# Reading a nanobody interface on PilT, side chain by side chain

The surface this nanobody covered on twitching motility protein PilT, from Rickettsiales, was mostly helical. It combined tyrosines, leucines and lysines near the start of the chain with an adjoining loop and a helical stretch from further along the sequence.

Target sequence: MKAVFDTNILIDYLSGNLLTYKELKLYKNPQISIITKMEILVGASKDNQEMIREFLDNFTIINLNEEIAEVTVGIRKEHKIKLPDAIIWATAKYSNSLLITRNTKDFPAQAPDIKIPYNI

Starting nanobody: EVQLVESGGGLVQPGGSLTLSCAASGSIKGISEIAWYRQAPGKKRELVAGINALGVTGYMDSVKGRFTISRDNAKNSVYLQMNSLRAEDTAVYYCAAIRRTPPDDIEYWGQGTLVTVSS

All structures and binding changes here were computed, not measured in the lab. Numbering runs sequentially along each chain rather than following an antibody scheme. Each candidate was built on the running best, and its substitutions were kept only if predicted binding improved.

## CDR1 and CDR2 on the helices, CDR3 toward the loop

Carrying S32L, the modelled complex appeared less stable than that of the starting design. In CDR1, S32 had hydrogen-bonded through its backbone to target Y13. Leucine has the same backbone groups, and the variant could not be placed reliably, so the contacts offered no explanation.

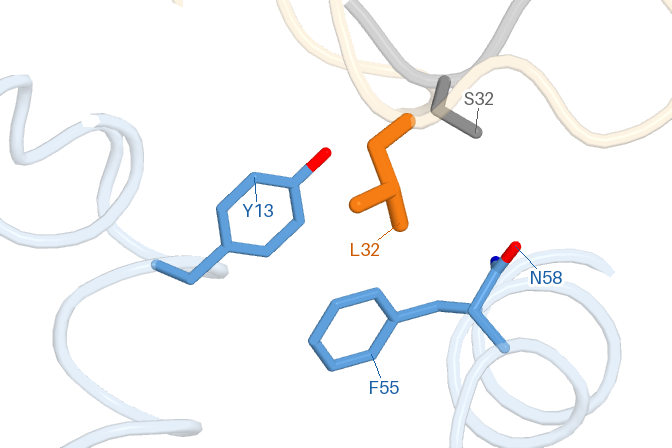
S32L beside target Y13, F55 and N58, with the old side chain in gray, the new one in orange and target residues in blue. Dashes in these pictures mark polar contacts in a single prediction; a bond that most other predictions lack is treated as absent in the text.

In this model, G50E appeared to leave the nanobody worse at binding PilT. This CDR2 glycine had only grazed target L18 and Y21, and the glutamate variant had no dependable binding geometry. A charged side chain probably fitted poorly so close to those largely nonpolar residues.

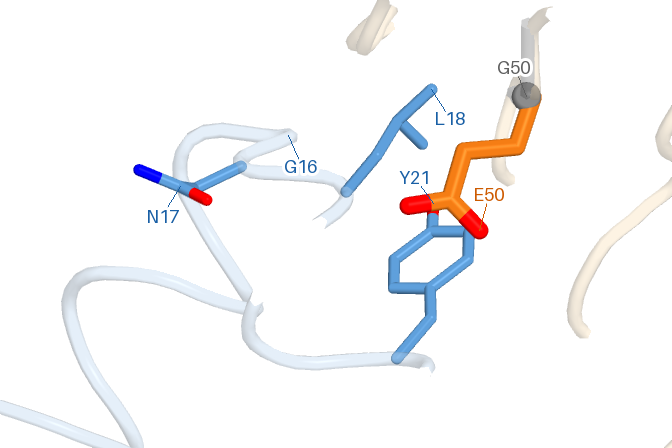
G50E laid onto the earlier design's pose, with target G16, N17, L18 and Y21.

With P102V, predicted binding stayed put, so proline remained. P102 in CDR3 had rested against target N58, whereas valine found no consistent partner. That contact apparently contributed little in this background.

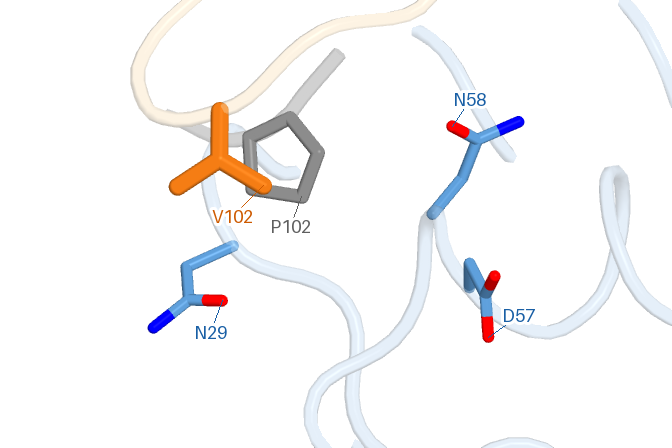
P102V with target N29, D57 and N58.

Relative to the running best, G58D made the nanobody a poorer predicted binder. G58 in CDR2 had lightly brushed target G16 and L18. The variant's placement was uncertain, but aspartate may have been hard to keep hydrated beside that leucine.

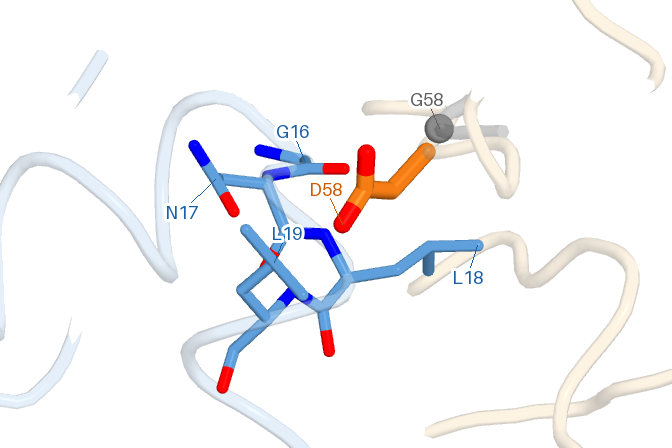
G58D laid onto the earlier design's pose, with target G16, N17, L18 and L19.

Carrying R100E, the predicted complex looked less stable than the running best. R100 in CDR3 had leaned on target N58, and no trustworthy arrangement emerged with glutamate. The substitution both shortened the side chain and reversed its charge, and either could have mattered.

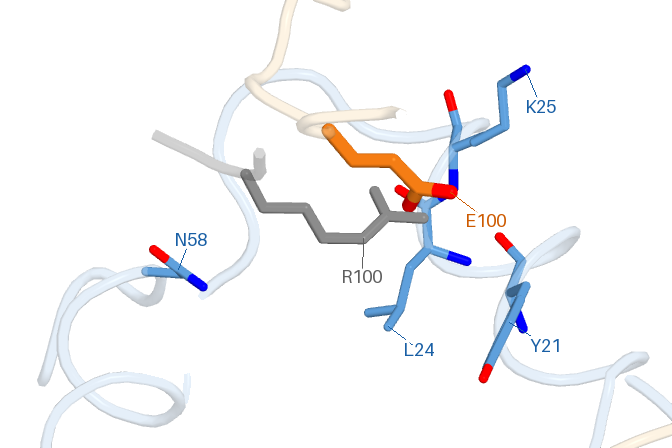
R100E laid onto the earlier design's pose, with target Y21, L24, K25 and N58.

In the model, D104E left the nanobody worse at binding its target. D104 in CDR3 had formed a salt bridge with target K28. Glutamate keeps the charge but adds a methylene, so geometry may have been the problem, although the variant's position was too uncertain to tell.

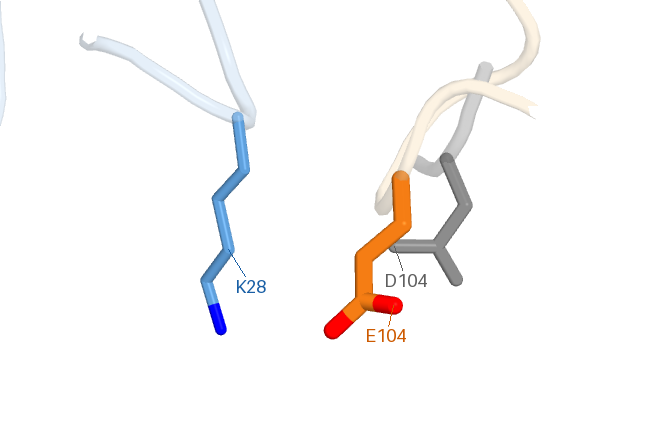
D104E with target K28.

With D105Q, predicted binding went up sharply, and this candidate became the running best. D105 in CDR3 had lacked a regular partner, but glutamine settled against target K28. Binder P102 also gained contacts with target D57, F59 and T60, while binder L54 lost target I52 and the D104 salt bridge to target K28 disappeared. Removing one of two adjacent negative charges may have let CDR3 seat more favorably, even at the expense of an ion pair.

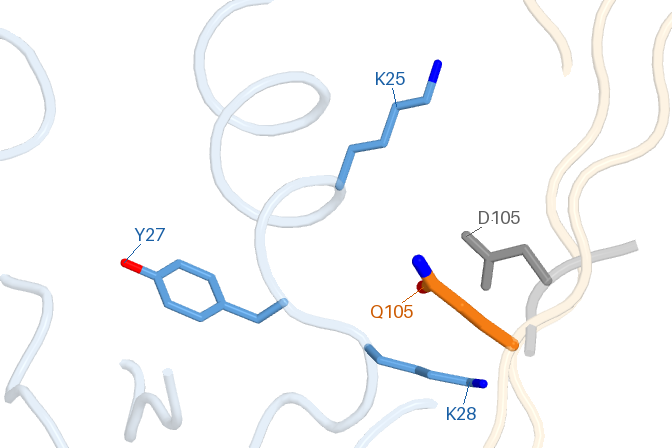
D105Q with target K25, Y27 and K28.

Relative to the new running best, P102T made the nanobody a poorer predicted binder. Proline had been lying across target D57, N58, F59 and T60, and threonine exchanged that packing for a hydrogen bond to the N58 backbone. Binder Q105 shifted from target K28 to K25, while binder Y37 and I98 lost their K25 contacts. Proline's ring may have mattered more here than before D105Q, when valine was tolerated.

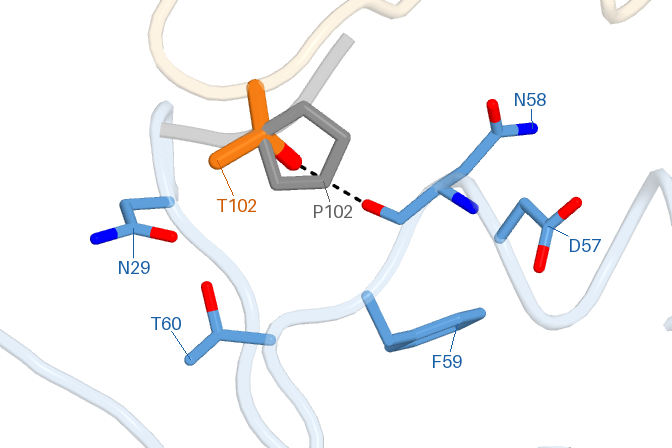
P102T with target N29, D57, N58, F59 and T60.

## Around target Y13 and Y21

Carrying E33F, the modelled complex appeared as stable as the running best, and the substitution was not kept. E33 in CDR1 had hydrogen-bonded to target Y13 and touched Y21. Phenylalanine lay against both rings and target L18, while nearby hydrogen bonds rearranged. Nonpolar contact plausibly made up for the lost polar one.

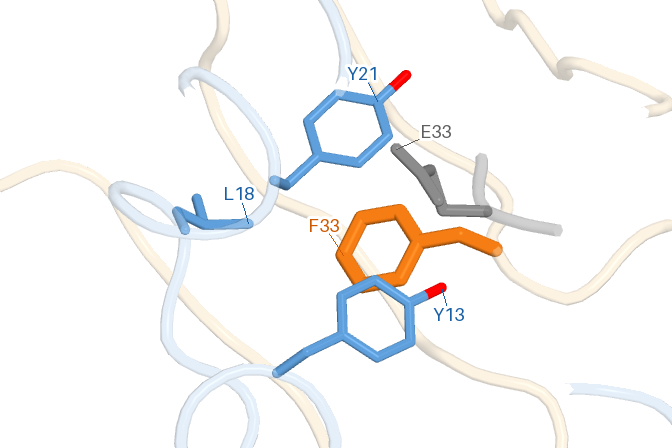
E33F with target Y13, L18 and Y21.

In this model, E33R appeared to leave the nanobody far worse at binding PilT. Glutamate's contacts with target Y13 and Y21 gave way to a complex with no reliable orientation. Since neutral, bulky phenylalanine was tolerated, arginine's positive charge or long reach was a likelier cause than loss of the acid.

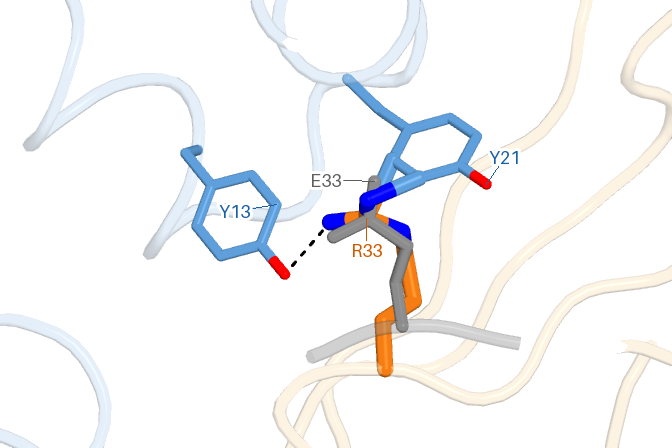
E33R with target Y13 and Y21.

With I98L, computed binding went down. I98 in CDR3 had pressed against target K25, whereas leucine only skimmed target Y21. Moving the side-chain branch point apparently cost useful packing on the lysine, and gains elsewhere, including a hydrogen bond from binder R100 to the target L24 backbone, did not compensate.

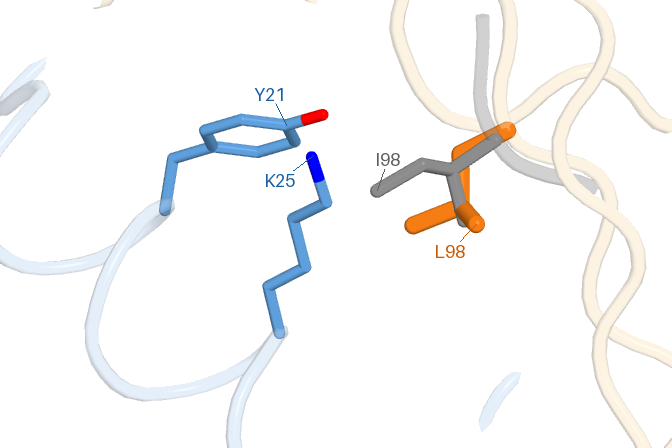
I98L with target Y21 and K25.

Relative to the running best, N52D/Y59N made the nanobody a much poorer predicted binder. In CDR2, N52 had contacted target Y13 and hydrogen-bonded to its backbone, with its own backbone bonding to target Y21. Binder Y59 had scarcely reached target L18. The variant could not be positioned with confidence. Aspartate lacks asparagine's side-chain hydrogen-bond donor, a plausible cause, but neither substitution was tested alone.

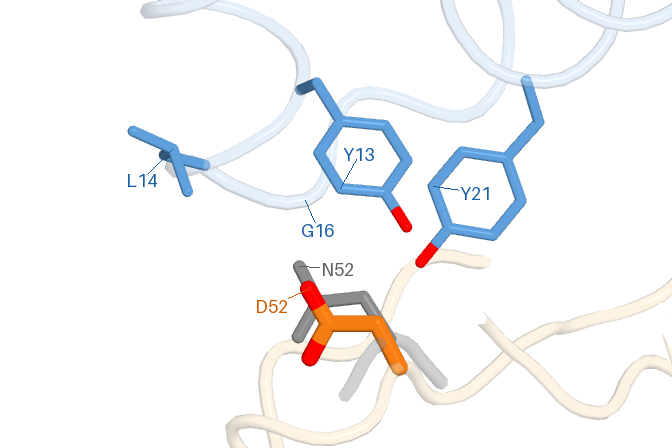
N52D laid onto the earlier design's pose, with target Y13, L14, G16 and Y21.

Carrying S32N, the predicted complex seemed less stable than the running best. Like serine in this background, asparagine hydrogen-bonded to target N58 and, through its backbone, to target Y13. It even added packing against N58, so the contacts did not account for the decline.

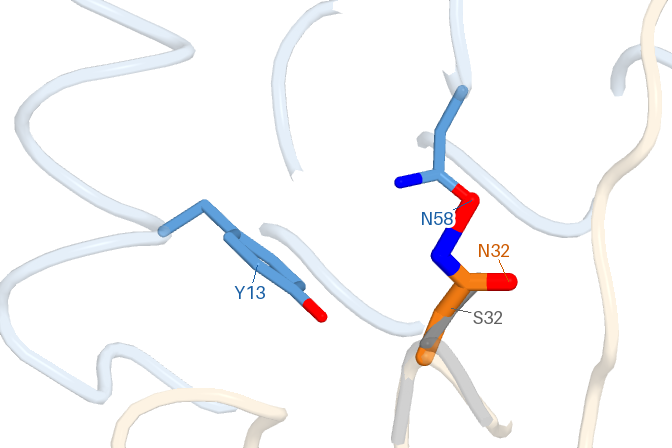
S32N with target Y13 and N58.

In the model, I51L/V56Q left the nanobody worse at binding the target. Both CDR2 positions kept their partners: 51 remained marginally in touch with target Y21, and 56 stayed against target S15. These contacts revealed neither the cause nor which substitution was responsible.

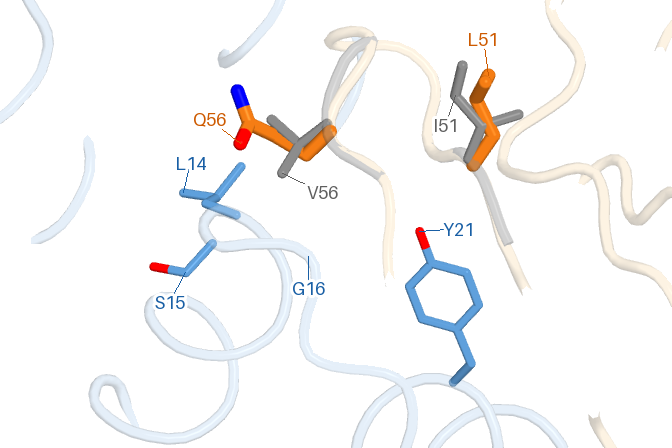
I51L/V56Q with target L14, S15, G16 and Y21.

## From target K25 across to N58

With S32L/I98W, predicted binding went up, and both substitutions joined the running best. Where isoleucine had contacted target K25, tryptophan covered L24 as well. Binder L32 kept the backbone hydrogen bond to target Y13 and replaced serine's bond to N58 with packing. Binder R100 gained hydrogen bonds to the target backbone at Y27 and K28, although binder E33 lost its bond to Y13.

A broad indole ring suits leucine and the hydrocarbon stem of lysine, and S32L alone had fared worse, so it is tempting to credit tryptophan. However, that earlier candidate lacked D105Q and I98W was never isolated, so the gain belonged to the pair.

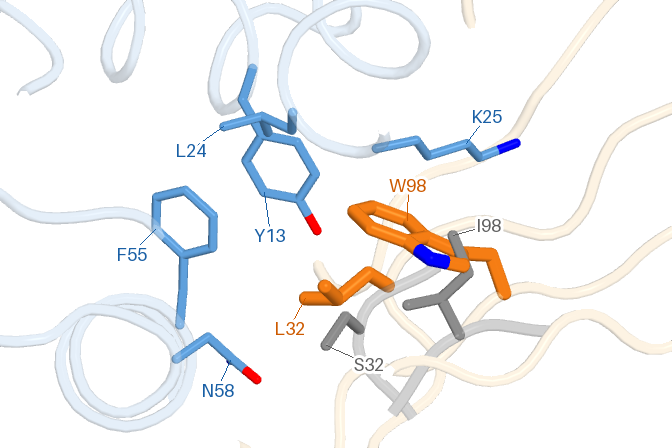
S32L/I98W with target Y13, L24, K25, F55 and N58.

Relative to this running best, R100N made an equivalent predicted binder, and arginine stayed. R100 had hydrogen-bonded to the target backbone at L24, Y27 and K28 while resting on P30 and N58. Asparagine retained the P30 contact and bonded to the N58 backbone instead. Binder Q105 picked up target Y27 and K28, which may have offset the shorter reach.

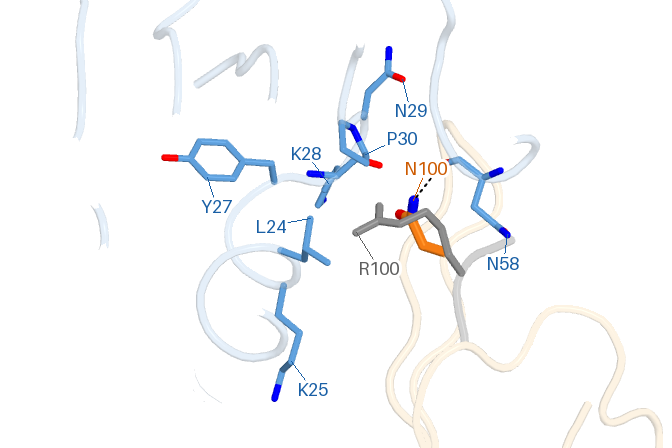
R100N with target L24, Y27, K28, P30 and N58.

## The CDR2 face and the CDR3 rim

Carrying A53F, the modelled complex appeared more stable than the running best, and this candidate took its place. A53 in CDR2 had offered a backbone hydrogen bond to target Y13. Phenylalanine instead nestled against target Y13, L14, M51 and F55, spanning both helical stretches. Binder E33 regained its hydrogen bond to target Y13, and binder N52 bonded to the target L14 backbone. The ring probably helped by covering a hydrophobic patch beyond alanine's reach.

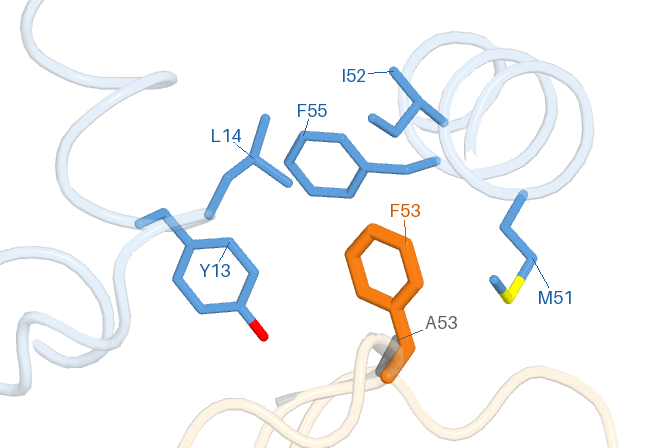
A53F with target Y13, L14, M51, I52 and F55.

In this model, F53W appeared to leave the nanobody far worse at binding PilT. Tryptophan touched the same target residues as phenylalanine, but its neighbors suffered: binder A35 lost target Y21, binder L54 lost target N48, and binder N52 lost its bond to the L14 backbone. The larger ring may have wedged the surfaces apart.

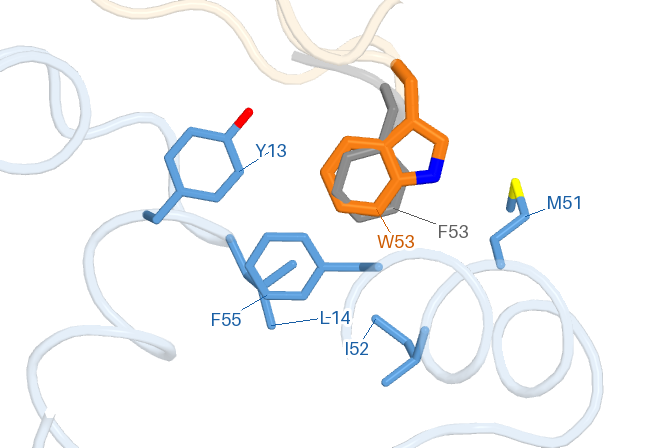
F53W with target Y13, L14, M51, I52 and F55.

With G50L/P103W, predicted binding went down steeply. Glycine had only brushed target L18, while leucine pressed on G16, L18 and Y21. Position 103 in CDR3 remained peripheral, with faint contact to target K28 before and after. Binder L32 and N52 lost their hydrogen bonds to target Y13, and binder A35 lost target Y21. Crowding at position 50 would also fit the G50E result, though P103W could have contributed.

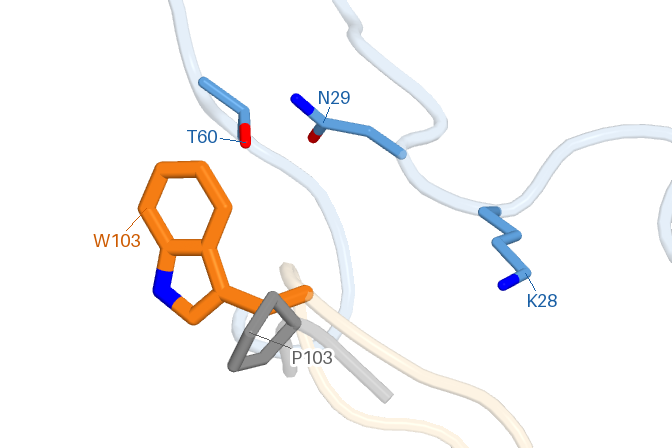
P103W with target K28, N29 and T60.

## The interface as a whole

The best design overall carried S32L/A53F/I98W/D105Q. It was predicted to bind far better than the start, with a confidently modelled interface.

Final nanobody: EVQLVESGGGLVQPGGSLTLSCAASGSIKGILEIAWYRQAPGKKRELVAGINFLGVTGYMDSVKGRFTISRDNAKNSVYLQMNSLRAEDTAVYYCAAWRRTPPDQIEYWGQGTLVTVSS

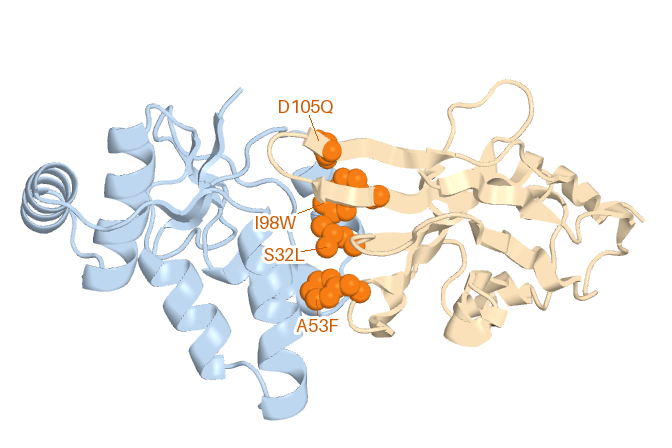
The whole final complex, with PilT in pale blue, the nanobody in pale orange and side chains that differ from the start as orange spheres.

On the CDR2 side, the predictions favored phenylalanine at binder position 53, sized for the patch formed by target Y13, L14, M51 and F55. Beside it, binder N52 supplied an amide for the target backbone and L54 extended the nonpolar packing. Binder position 33 accepted glutamate or phenylalanine against the target tyrosines, while framework Y37, L47 and M60 lined the target helix from L18 to K25.

In CDR3, the predictions favored neutral glutamine over aspartate at 105, and tryptophan at 98 when paired with leucine at 32 in CDR1. Binder W98 ended up against target Y13, Y21, L24 and K25, with binder E107 salt-bridged to that lysine. Arginine or asparagine served at 100, and proline was the safest choice at 102.

The predictions argued most strongly against arginine at 33, tryptophan at 53, and the pairs N52D/Y59N and G50L/P103W. They also disfavored acidic residues at binder positions 50, 58 and 100, and even the conservative substitutions I98L and D104E. Glycine remained the preferred residue at 50 and 58, where the nanobody passed close to target L18.